The surface this antibody Fv covers is mostly strands and loops, with a hydrophobic patch, several exposed acidic side chains and a helix at its edge. It belongs to a DUF370 domain-containing protein from Chloroflexota.

Target sequence: MQIVIIGEYEVSYDAAGEPALIIHHVVRGYDAAGFDAATAAELGALLAVRQKRIRELGSYRAVFGAGGDVTLYTATNQRAVYLTSEQAARLATLLTATS

Starting design: VH: EVQLVESGGGLVQPGGSLRLSCAASGFTLDGNLINWVRQAPGKGLEWVGEILILGNEVTTHYAESVKGRFTISRDDSKNSLYLQMNSLKTEDTAVYYCARDTVRLRYLPRPGDGEAPWGQGTTVTVSS VL: DIVMTQTPLSLSVTPGQPASISCKSSQSLELFNAPDSLNWVLQKPGQSPQRLIYEVSKRDSGVPDRFSGSGSGTDFTLKISRVEAEDVGVYYCMQHKDLPTFGQGTKLEIK

Backbone model:
Amino acid sequence: MQIVIIGEYEVSYDAAGEPALIIHHVVRGYDAAGFDAATAAELGALLAVRQKRIRELGSYRAVFGAGGDVTLYTATNQRAVYLTSEQAARLATLLTATS
Amino acid sequence: EVQLVESGGGLVQPGGSLRLSCAASGFTLDGNLINWVRQAPGKGLEWVGEILILGNEVTTHYAESVKGRFTISRDDSKNSLYLQMNSLKTEDTAVYYCARDTVRLRYLPRPGDGEAPWGQGTTVTVSS
Amino acid sequence: DIVMTQTPLSLSVTPGQPASISCKSSQSLELFNAPDSLNWVLQKPGQSPQRLIYEVSKRDSGVPDRFSGSGSGTDFTLKISRVEAEDVGVYYCMQHKDLPTFGQGTKLEIK
């Protein structure tokens, strides 16, 4: 299992986990997002491309900015996760290194 | 012993500025969530803002009543935080506290979880 | 913002008797896979506030076990099993599910 702090999130990855990727909000104390290993790998690949894009990832809608930032929205369009371009790059590094 | 000590309060006119300090001892600001909370004379507690410091990650949030006017910053060399207060209003008159709160980590260690010190407070008076 | 409503706003208790303070939130404080986001804070006369209880029911270091917290969702209670003179002050509940907000406070006095 790998654990890294990115922004206000504790991000953990364990390929054997269910979910494999957990993005945990450390101030509010809840899991803001979770992905299986295949979806986490797709997220990592999309973050690495750094293109303006909207993609459905698991139960989340991911909005990638041209500047490299990313926002994850829930099925009810609530903002679950926001990462600046620098934070998104760190997440990309984590997800591509584990694949 | 973990402690927080505020300083820098004083008398200021409406529209003025003031910078408060919050010095930590017995623990480092890194790894911690610190709140600024104020209390107007004869009133209850009002949350003002927060700063989370986790390594190079620094995140701040503010109450709507102070957003755009107040800024929380840090000086790691002095293990201290600052509350910069600009465009002060009479309703900002209060005792200002800094207080440590729990960082809710899922996997990483949570040192000092049951220790949430508050400072003694510093008084800000905004009047003509 | 999540509004926190405390009852009663004032409480006068004979020493040795129990006390109970209610705190209700305008929204559920339940979190996924985590304790509800509710703290209790005491401000004794002439002193700074001090946290008593975090995560609904966990006592901070040095807090006597006569203090207990309970509840879930929108309804929370702080109980003092036997009130002592040192317990006088104003008790606040606070949520941190969203940007933190405090209740109005409950003043505890000795009869």
């Amino acid at each position: 299992m790998q654990i890294v702090i990115i922004g206000e999130y504790e991000v953990s990855y364990d390929a054997a986990g269910e979910p494999a990727l957990i993005i945990h909000h450390v101030v509010r104390g809840y899991d803001a997002a979770g992905f299986d290993a295949a979806t986490a790998a797709e997220l990592g690949a999309l973050l690495a491309v750094r293109q303006k894009r909207i993609r459905e990832l698991g139960s989340y809608r991911a909005v990638f900015g041209a500047g490299g930032d990313v926002t994850l929205y829930t099925a009810t369009n609530q903002r679950a996760v926001y990462l600046t371009s620098e934070q998104a790059a760190r997440l990309a590094t984590l997800l591509t290194a584990t694949s | 012993e973990v402690q927080l000590v505020e300083s820098g309060g004083g008398l200021v006119q409406p529209g003025g500025s003031l910078r408060l300090s919050c010095a930590a001892s017995g623990f480092t600001l890194d790894g911690n969530l610190i709140n600024w909370v104020r209390q107007a004379p004869g009133k209850g507690l009002e949350w003002v803002g927060e700063i989370l410091i986790l390594g190079n990650e620094v995140t701040t949030h503010y109450a709507e009543s102070v957003k755009g006017r107040f800024t929380i910053s840090r000086d790691d060399s002095k293990n201290s935080l600052y509350l910069q207060m600009n465009s002060l209003k009479t309703e900002d008159t209060a005792v200002y506290y800094c207080a440590r709160d729990t960082v809710r980590l899922r996997y990483l260690p949570r040192p000092g979880d049951g220790e949430a010190p508050w400072g003694q407070g510093t008084t800000v008076t905004v009047s003509s | 913002d999540i509004v926190m409503t405390q009852t009663p706003l004032s409480l006068s208790v004979t020493p040795g008797q129990p006390a109970s303070i209610s705190c209700k939130s305008s929204q559920s404080l339940e979190l996924f896979n985590a304790p509800d986001s509710l703290n209790w804070v005491l401000q004794k006369p002439g002193q700074s506030p001090q946290r008593l209880i975090y995560e609904v029911s966990k006592r901070d270091s040095g807090v006597p076990d006569r203090f207990s917290g309970s509840g879930s969702g929108t309804d929370f209670t702080l109980k003092i099993s036997r009130v002592e003179a040192e317990d006088v002050g104003v008790y606040y509940c606070m949520q941190h599910k969203d940007l933190p907000t405090f209740g109005q406070g409950t003043k505890l006095e000795i009869k």

All structures and binding effects here are computed predictions, and none is an experimental measurement. Binder residues are labelled VH or VL and numbered sequentially along each chain.

At the start, CDR-H3 lies across target E10, H24 and V26, with VH Y107 and L108 covering the patch around target I3 and I5. Salt bridges join VH R106 to target D31, VH E50 to target R28, and VH E57 to target R90. Each trial mutates the baseline, meaning the best design so far.

Trial 1 looks at VH E50Y + E57H + L108T, and the predicted call is reduced binding. VH Y50 gives up the salt bridge to target R28 for contacts with E8 and V27, although VL D98 now pairs with that arginine. VH H57 only hydrogen-bonds to target R90, and VH T108 leaves target I3 and I5. Any of these losses could contribute, and the baseline stays.

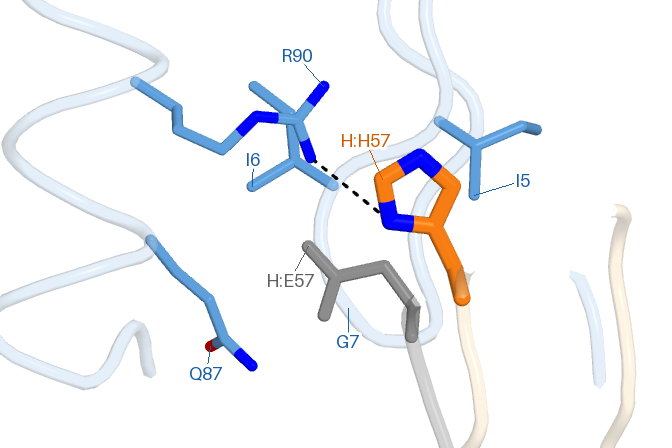
VH E57H beside target I5, G7, Q87 and R90, with the old side chain gray, the new one orange and target residues blue. These views use one predicted model apiece and draw its polar contacts as dashes; the text follows the consensus of the predictions, so the two can differ.

In trial 2, incorporating VH E50V + R106Y is predicted to reduce affinity sharply. Neutral side chains replace the charged partners of target R28 and D31. Losing those salt bridges is a plausible cause, but the binder cannot be placed reliably, so its new contacts are unknown.

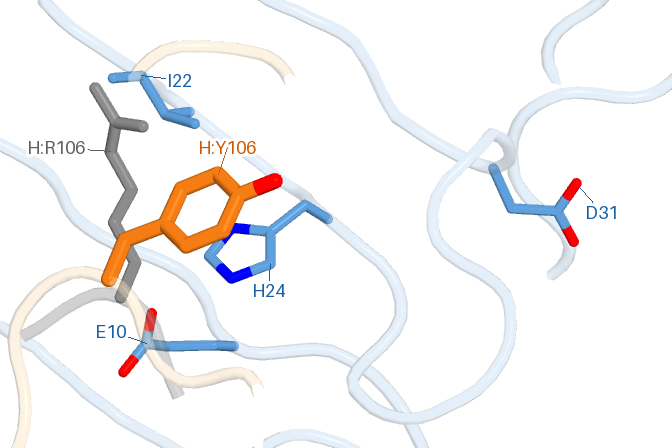
VH R106Y with target E10, I22, H24 and D31.

Against the baseline, trial 3's VH R104Y + R106N + L108D likely loses on binding. VH Y104 keeps the backbone hydrogen bond to target V26. VH N106 still reaches target E10 and H24 but loses I22 and D31, while VH D108 makes no lasting contact. Aspartate probably suits neither the hydrophobic patch nor nearby target E10, though its effect is not isolated.

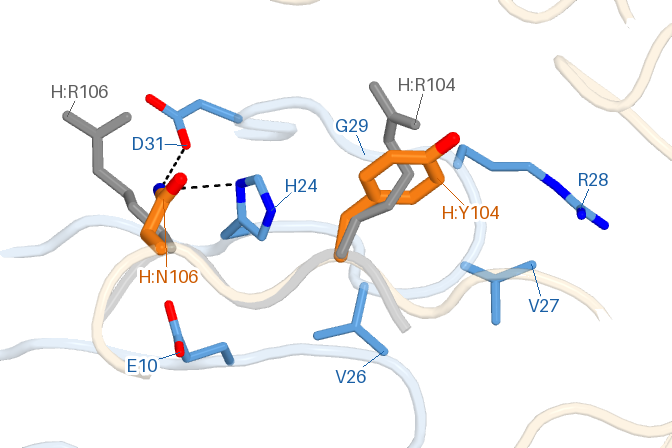
VH R104Y + R106N with target E10, H24, V26, G29 and D31.

In trial 4, the binder bearing VH R106P is expected to engage the target less tightly than the baseline does. Proline rests against target E10 and H24, but it has no backbone NH to donate to E10 and no charge to pair with D31. This single mutation suggests that touching the site cannot replace arginine's polar bonds.

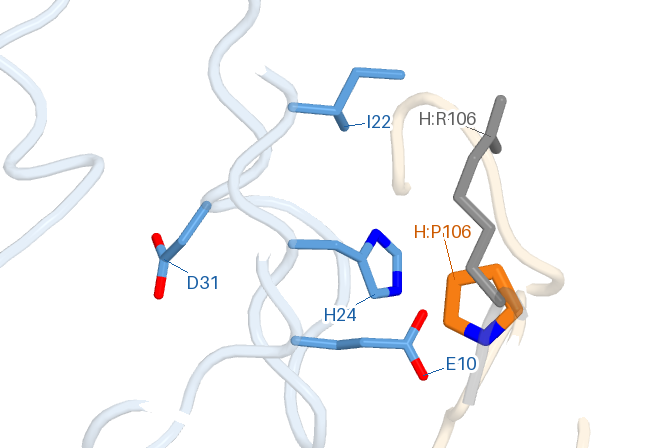
VH R106P with target E10, I22, H24 and D31.

Trial 5 looks at VL L31A + F32V, and the prediction is enhanced binding. VL A31 keeps leucine's contact with target Y30. Where VL F32 only grazes the surface, valine sits against target D31 and forms a backbone-to-backbone hydrogen bond with it. VL N33 also gains a hydrogen bond to target D31, and VL H96 to the backbone of target R28. Smaller side chains may let CDR-L1 settle closer. Both mutations enter the baseline.

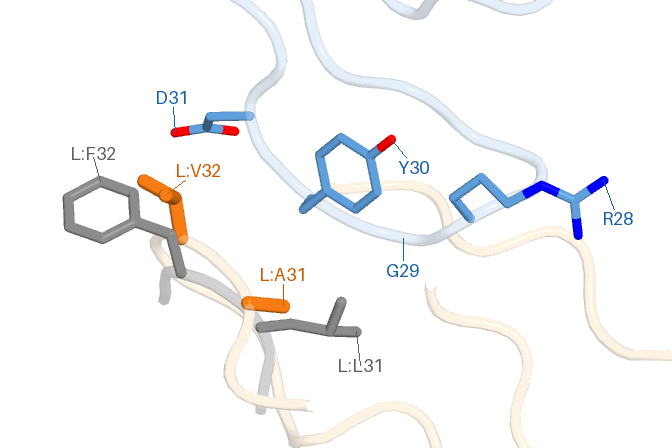
VL L31A + F32V with target R28, G29, Y30 and D31.

Incorporating VH L54W + T59I + L105D in trial 6 lowers the modelled affinity. VH W54 still touches target I5, and VH I59 touches target G7 as well as E8. At VH 105, a leucine lying against target E10 and V26 becomes a negative charge close to E10. Repulsion is a likely contributor, though the other mutations may share the cost.

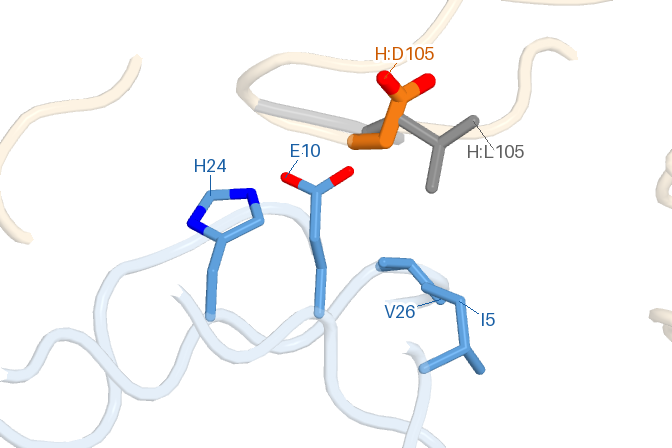
VH L105D with target I5, E10, H24 and V26.

Against the baseline, trial 7's VH E57Y likely wins on predicted binding. Tyrosine lies against target G7 and E8, giving up glutamate's hydrogen bond to Q87 and salt bridge to R90. VH L52, L54 and T59 lose contacts, while VL H96 and P100 gain them at target R28. A flat ring may suit the exposed backbone around a glycine, but the contacts do not clearly explain the gain. VH Y57 is carried forward.

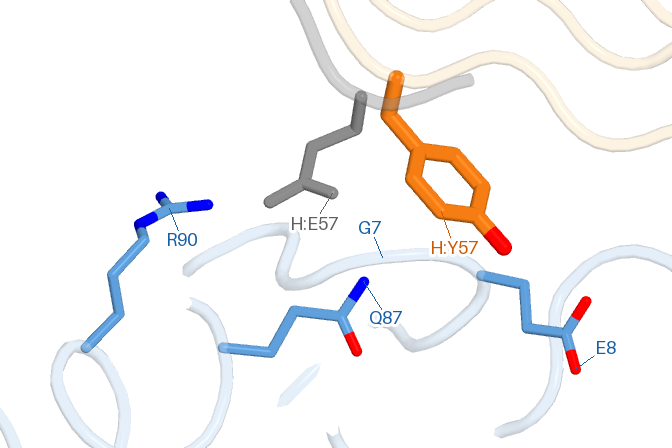
VH E57Y with target G7, E8, Q87 and R90.

In trial 8, the binder bearing VL A34M is modelled to engage far less tightly than the baseline. Alanine only skims target G29 and Y30, whereas methionine reaches H24. Meanwhile, VL V32 loses its packing and backbone bond with target D31. The longer side chain seems to make its own contact at the cost of displacing the loop.

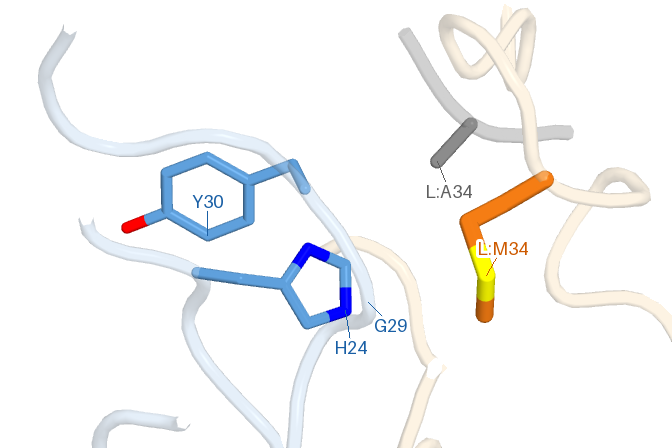
VL A34M with target H24, G29 and Y30.

Trial 9 examines VH R106H + VL N33H, and the predicted call is much weaker binding. VH H106 holds on to target E10 and H24 but loses I22 and the D31 salt bridge, as might be expected of a shorter, mostly neutral side chain. VL H33 loses asparagine's hydrogen bond to target D31, and VL V32 lets go too. Both chains thus release the same aspartate, which may explain the size of the drop.

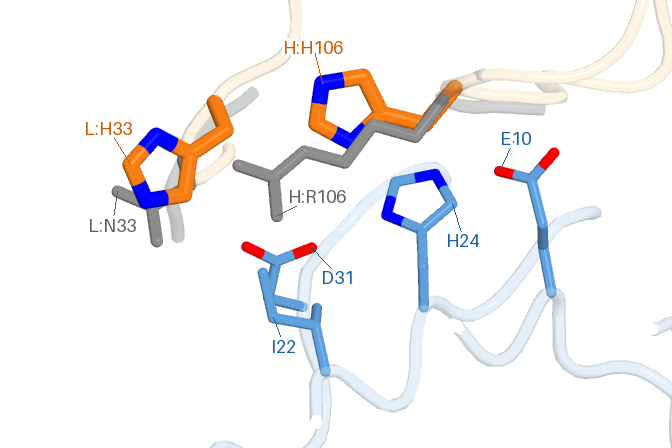
VH R106H + VL N33H with target E10, I22, H24 and D31.

Incorporating VH R106N + VL A34I + VL D98E in trial 10 is expected to cut affinity greatly. The mutations remove the positive partner of target D31, enlarge VL 34 and lengthen a residue whose backbone bonds to target R28. The modelled complex is too uncertain to show which change matters.

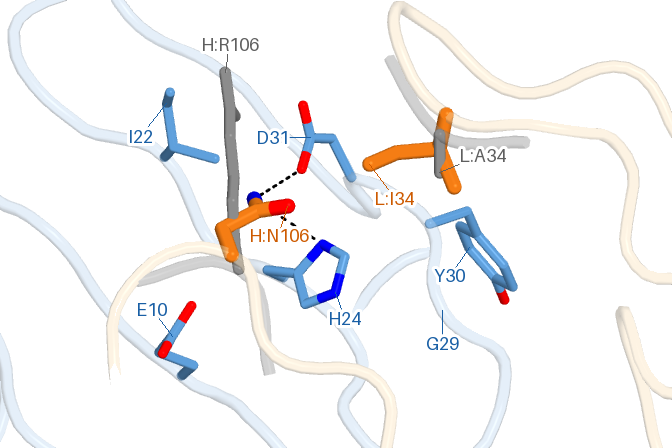
VH R106N + VL A34I with target E10, H24, G29, Y30 and D31.

Against the baseline, trial 11's VH L33P + VL V32Y + VL L99M is predicted to lose heavily on binding. VH P33 nearly loses leucine's contact with target V27. VL Y32 preserves valine's bond and packing at target D31, and VL 99 remains peripheral to target R28, where VL H96 and P100 lose contacts. Proline may also distort CDR-H1, but the contacts only partly explain so large a loss.

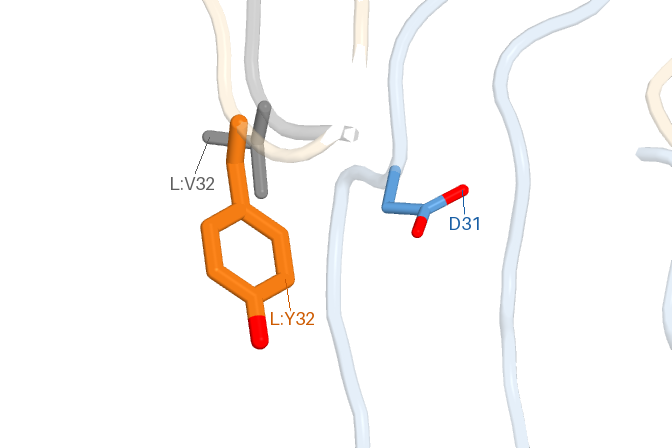
VL V32Y with target D31.

In trial 12, the binder bearing VH L108Q is computed to hold the target less tightly than the baseline does. Glutamine still touches target I3 but leaves I5, and a side-chain hydrogen bond to E10 replaces the backbone one. Together with the threonine and aspartate variants, this suggests that the patch prefers a nonpolar partner.

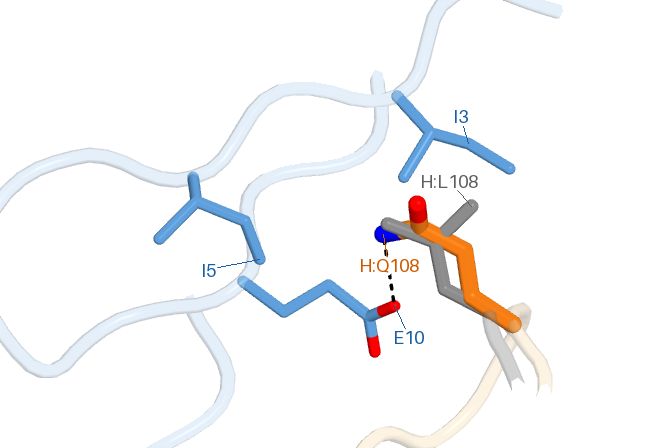
VH L108Q with target I3, I5 and E10.

Trial 13 looks at VH G55Q + VH Y57E + VL S37P, and the predicted call is enhanced binding. VH Q55 reaches target I5, where glycine makes no stable contact. The restored VH E57 hydrogen-bonds to target Q87 and the G7 backbone and pairs with R90, while VH L52, L54 and T59 regain their contacts. VL P37, like serine, hardly meets target R28. All three mutations enter the baseline, but none can take sole credit, especially as tyrosine beats glutamate when tested alone.

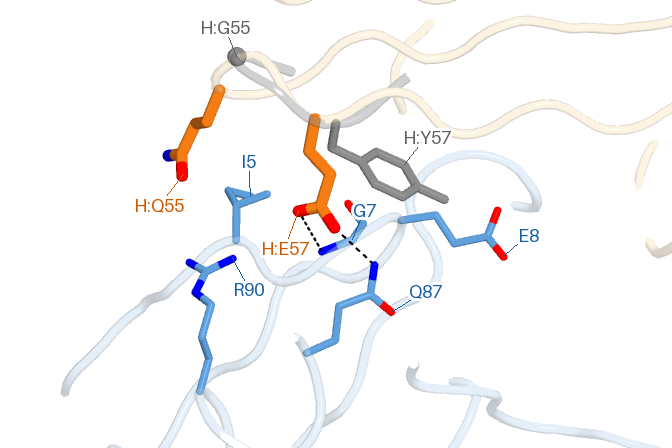
VH Y57E + G55Q with target I5, G7, E8, Q87 and R90.

Incorporating VH V103Y + VL A31W + VL A34Y in trial 14 reduces predicted affinity steeply. VH Y103 loses valine's close fit against target V26. Both VL alanines lie against target Y30 in the baseline, but the tryptophan shifts to G29 and the tyrosine only brushes H24 and G29. These sites appear too cramped for the large rings together.

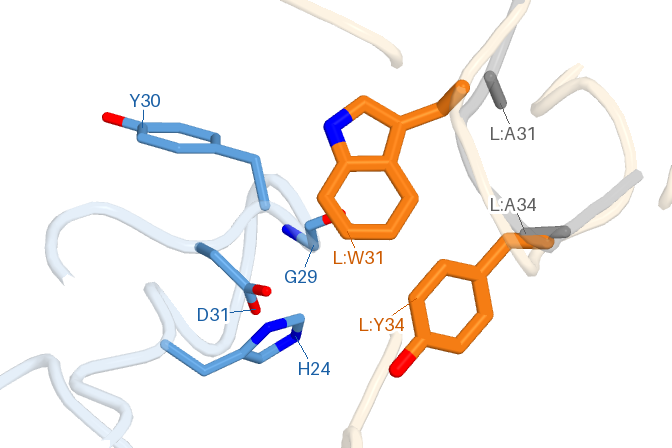
VL A31W + A34Y with target H24, G29, Y30 and D31, the old binder overlaid on the new pose.

Against the baseline, trial 15's VH R106S + VL P37W likely loses by a wide margin in modelled binding. VH S106 keeps the contacts with target E10 and H24 but cannot form the D31 salt bridge. VL W37 reaches target G29, while VL A31, V32 and H96 lose contacts with target Y30, D31 and R28, respectively. Lost charge pairing and a crowded light chain may both contribute, and the baseline stays.

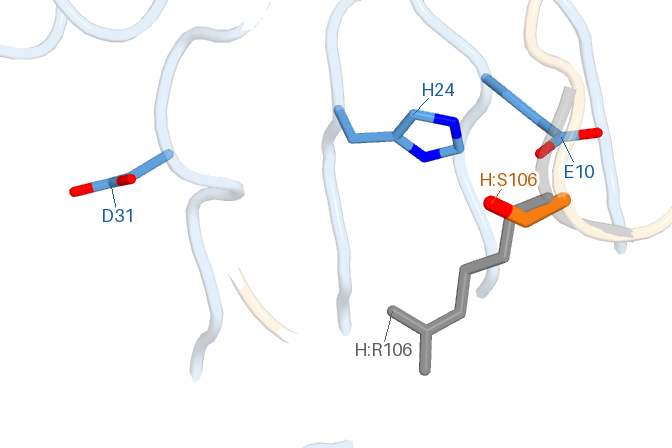
VH R106S with target E10, H24 and D31.

The best design overall comes from trial 13. It differs from the start by VH G55Q + VL L31A + VL F32V + VL S37P, is predicted to bind far better, and has a confidently modelled interface.

Final design: VH: EVQLVESGGGLVQPGGSLRLSCAASGFTLDGNLINWVRQAPGKGLEWVGEILILQNEVTTHYAESVKGRFTISRDDSKNSLYLQMNSLKTEDTAVYYCARDTVRLRYLPRPGDGEAPWGQGTTVTVSS VL: DIVMTQTPLSLSVTPGQPASISCKSSQSLEAVNAPDPLNWVLQKPGQSPQRLIYEVSKRDSGVPDRFSGSGSGTDFTLKISRVEAEDVGVYYCMQHKDLPTFGQGTKLEIK

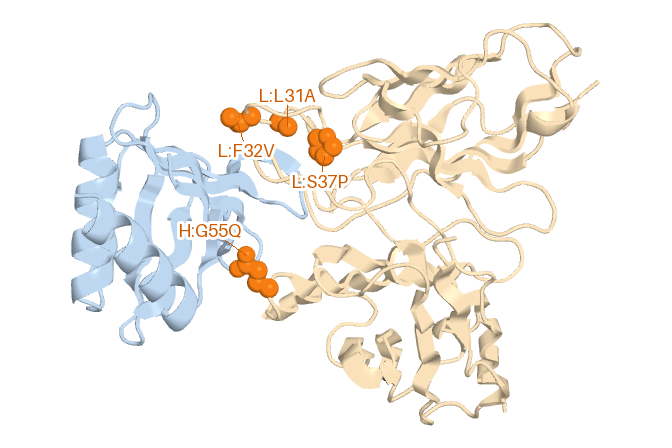
The whole final complex, with the target pale blue, the binder pale orange and side chains that differ from the start as orange spheres.

The predictions favor a binder whose CDR-H3 backbone hydrogen-bonds to target E10, H24 and V26, with arginine at VH 106 reaching target D31. Every variant lacking that arginine ranks lower, although only proline is tested alone. Hydrophobic side chains suit the surrounding positions: VH V103 and L105 on target V26, VH L33 on target V27, and VH Y107 and L108 on the patch around target I3 and I5. The best design also keeps VH E50 opposite target R28 and places VH Q55 on target I5. VH 57 is more permissive, with tyrosine and glutamate each appearing in an improved design.

On VL, the predictions favor compact residues, A31, V32, N33 and A34, along target Y30 and D31. They disfavor bulk at VL 34, polar replacements at VH 108 and, less certainly, acidic side chains near target E10.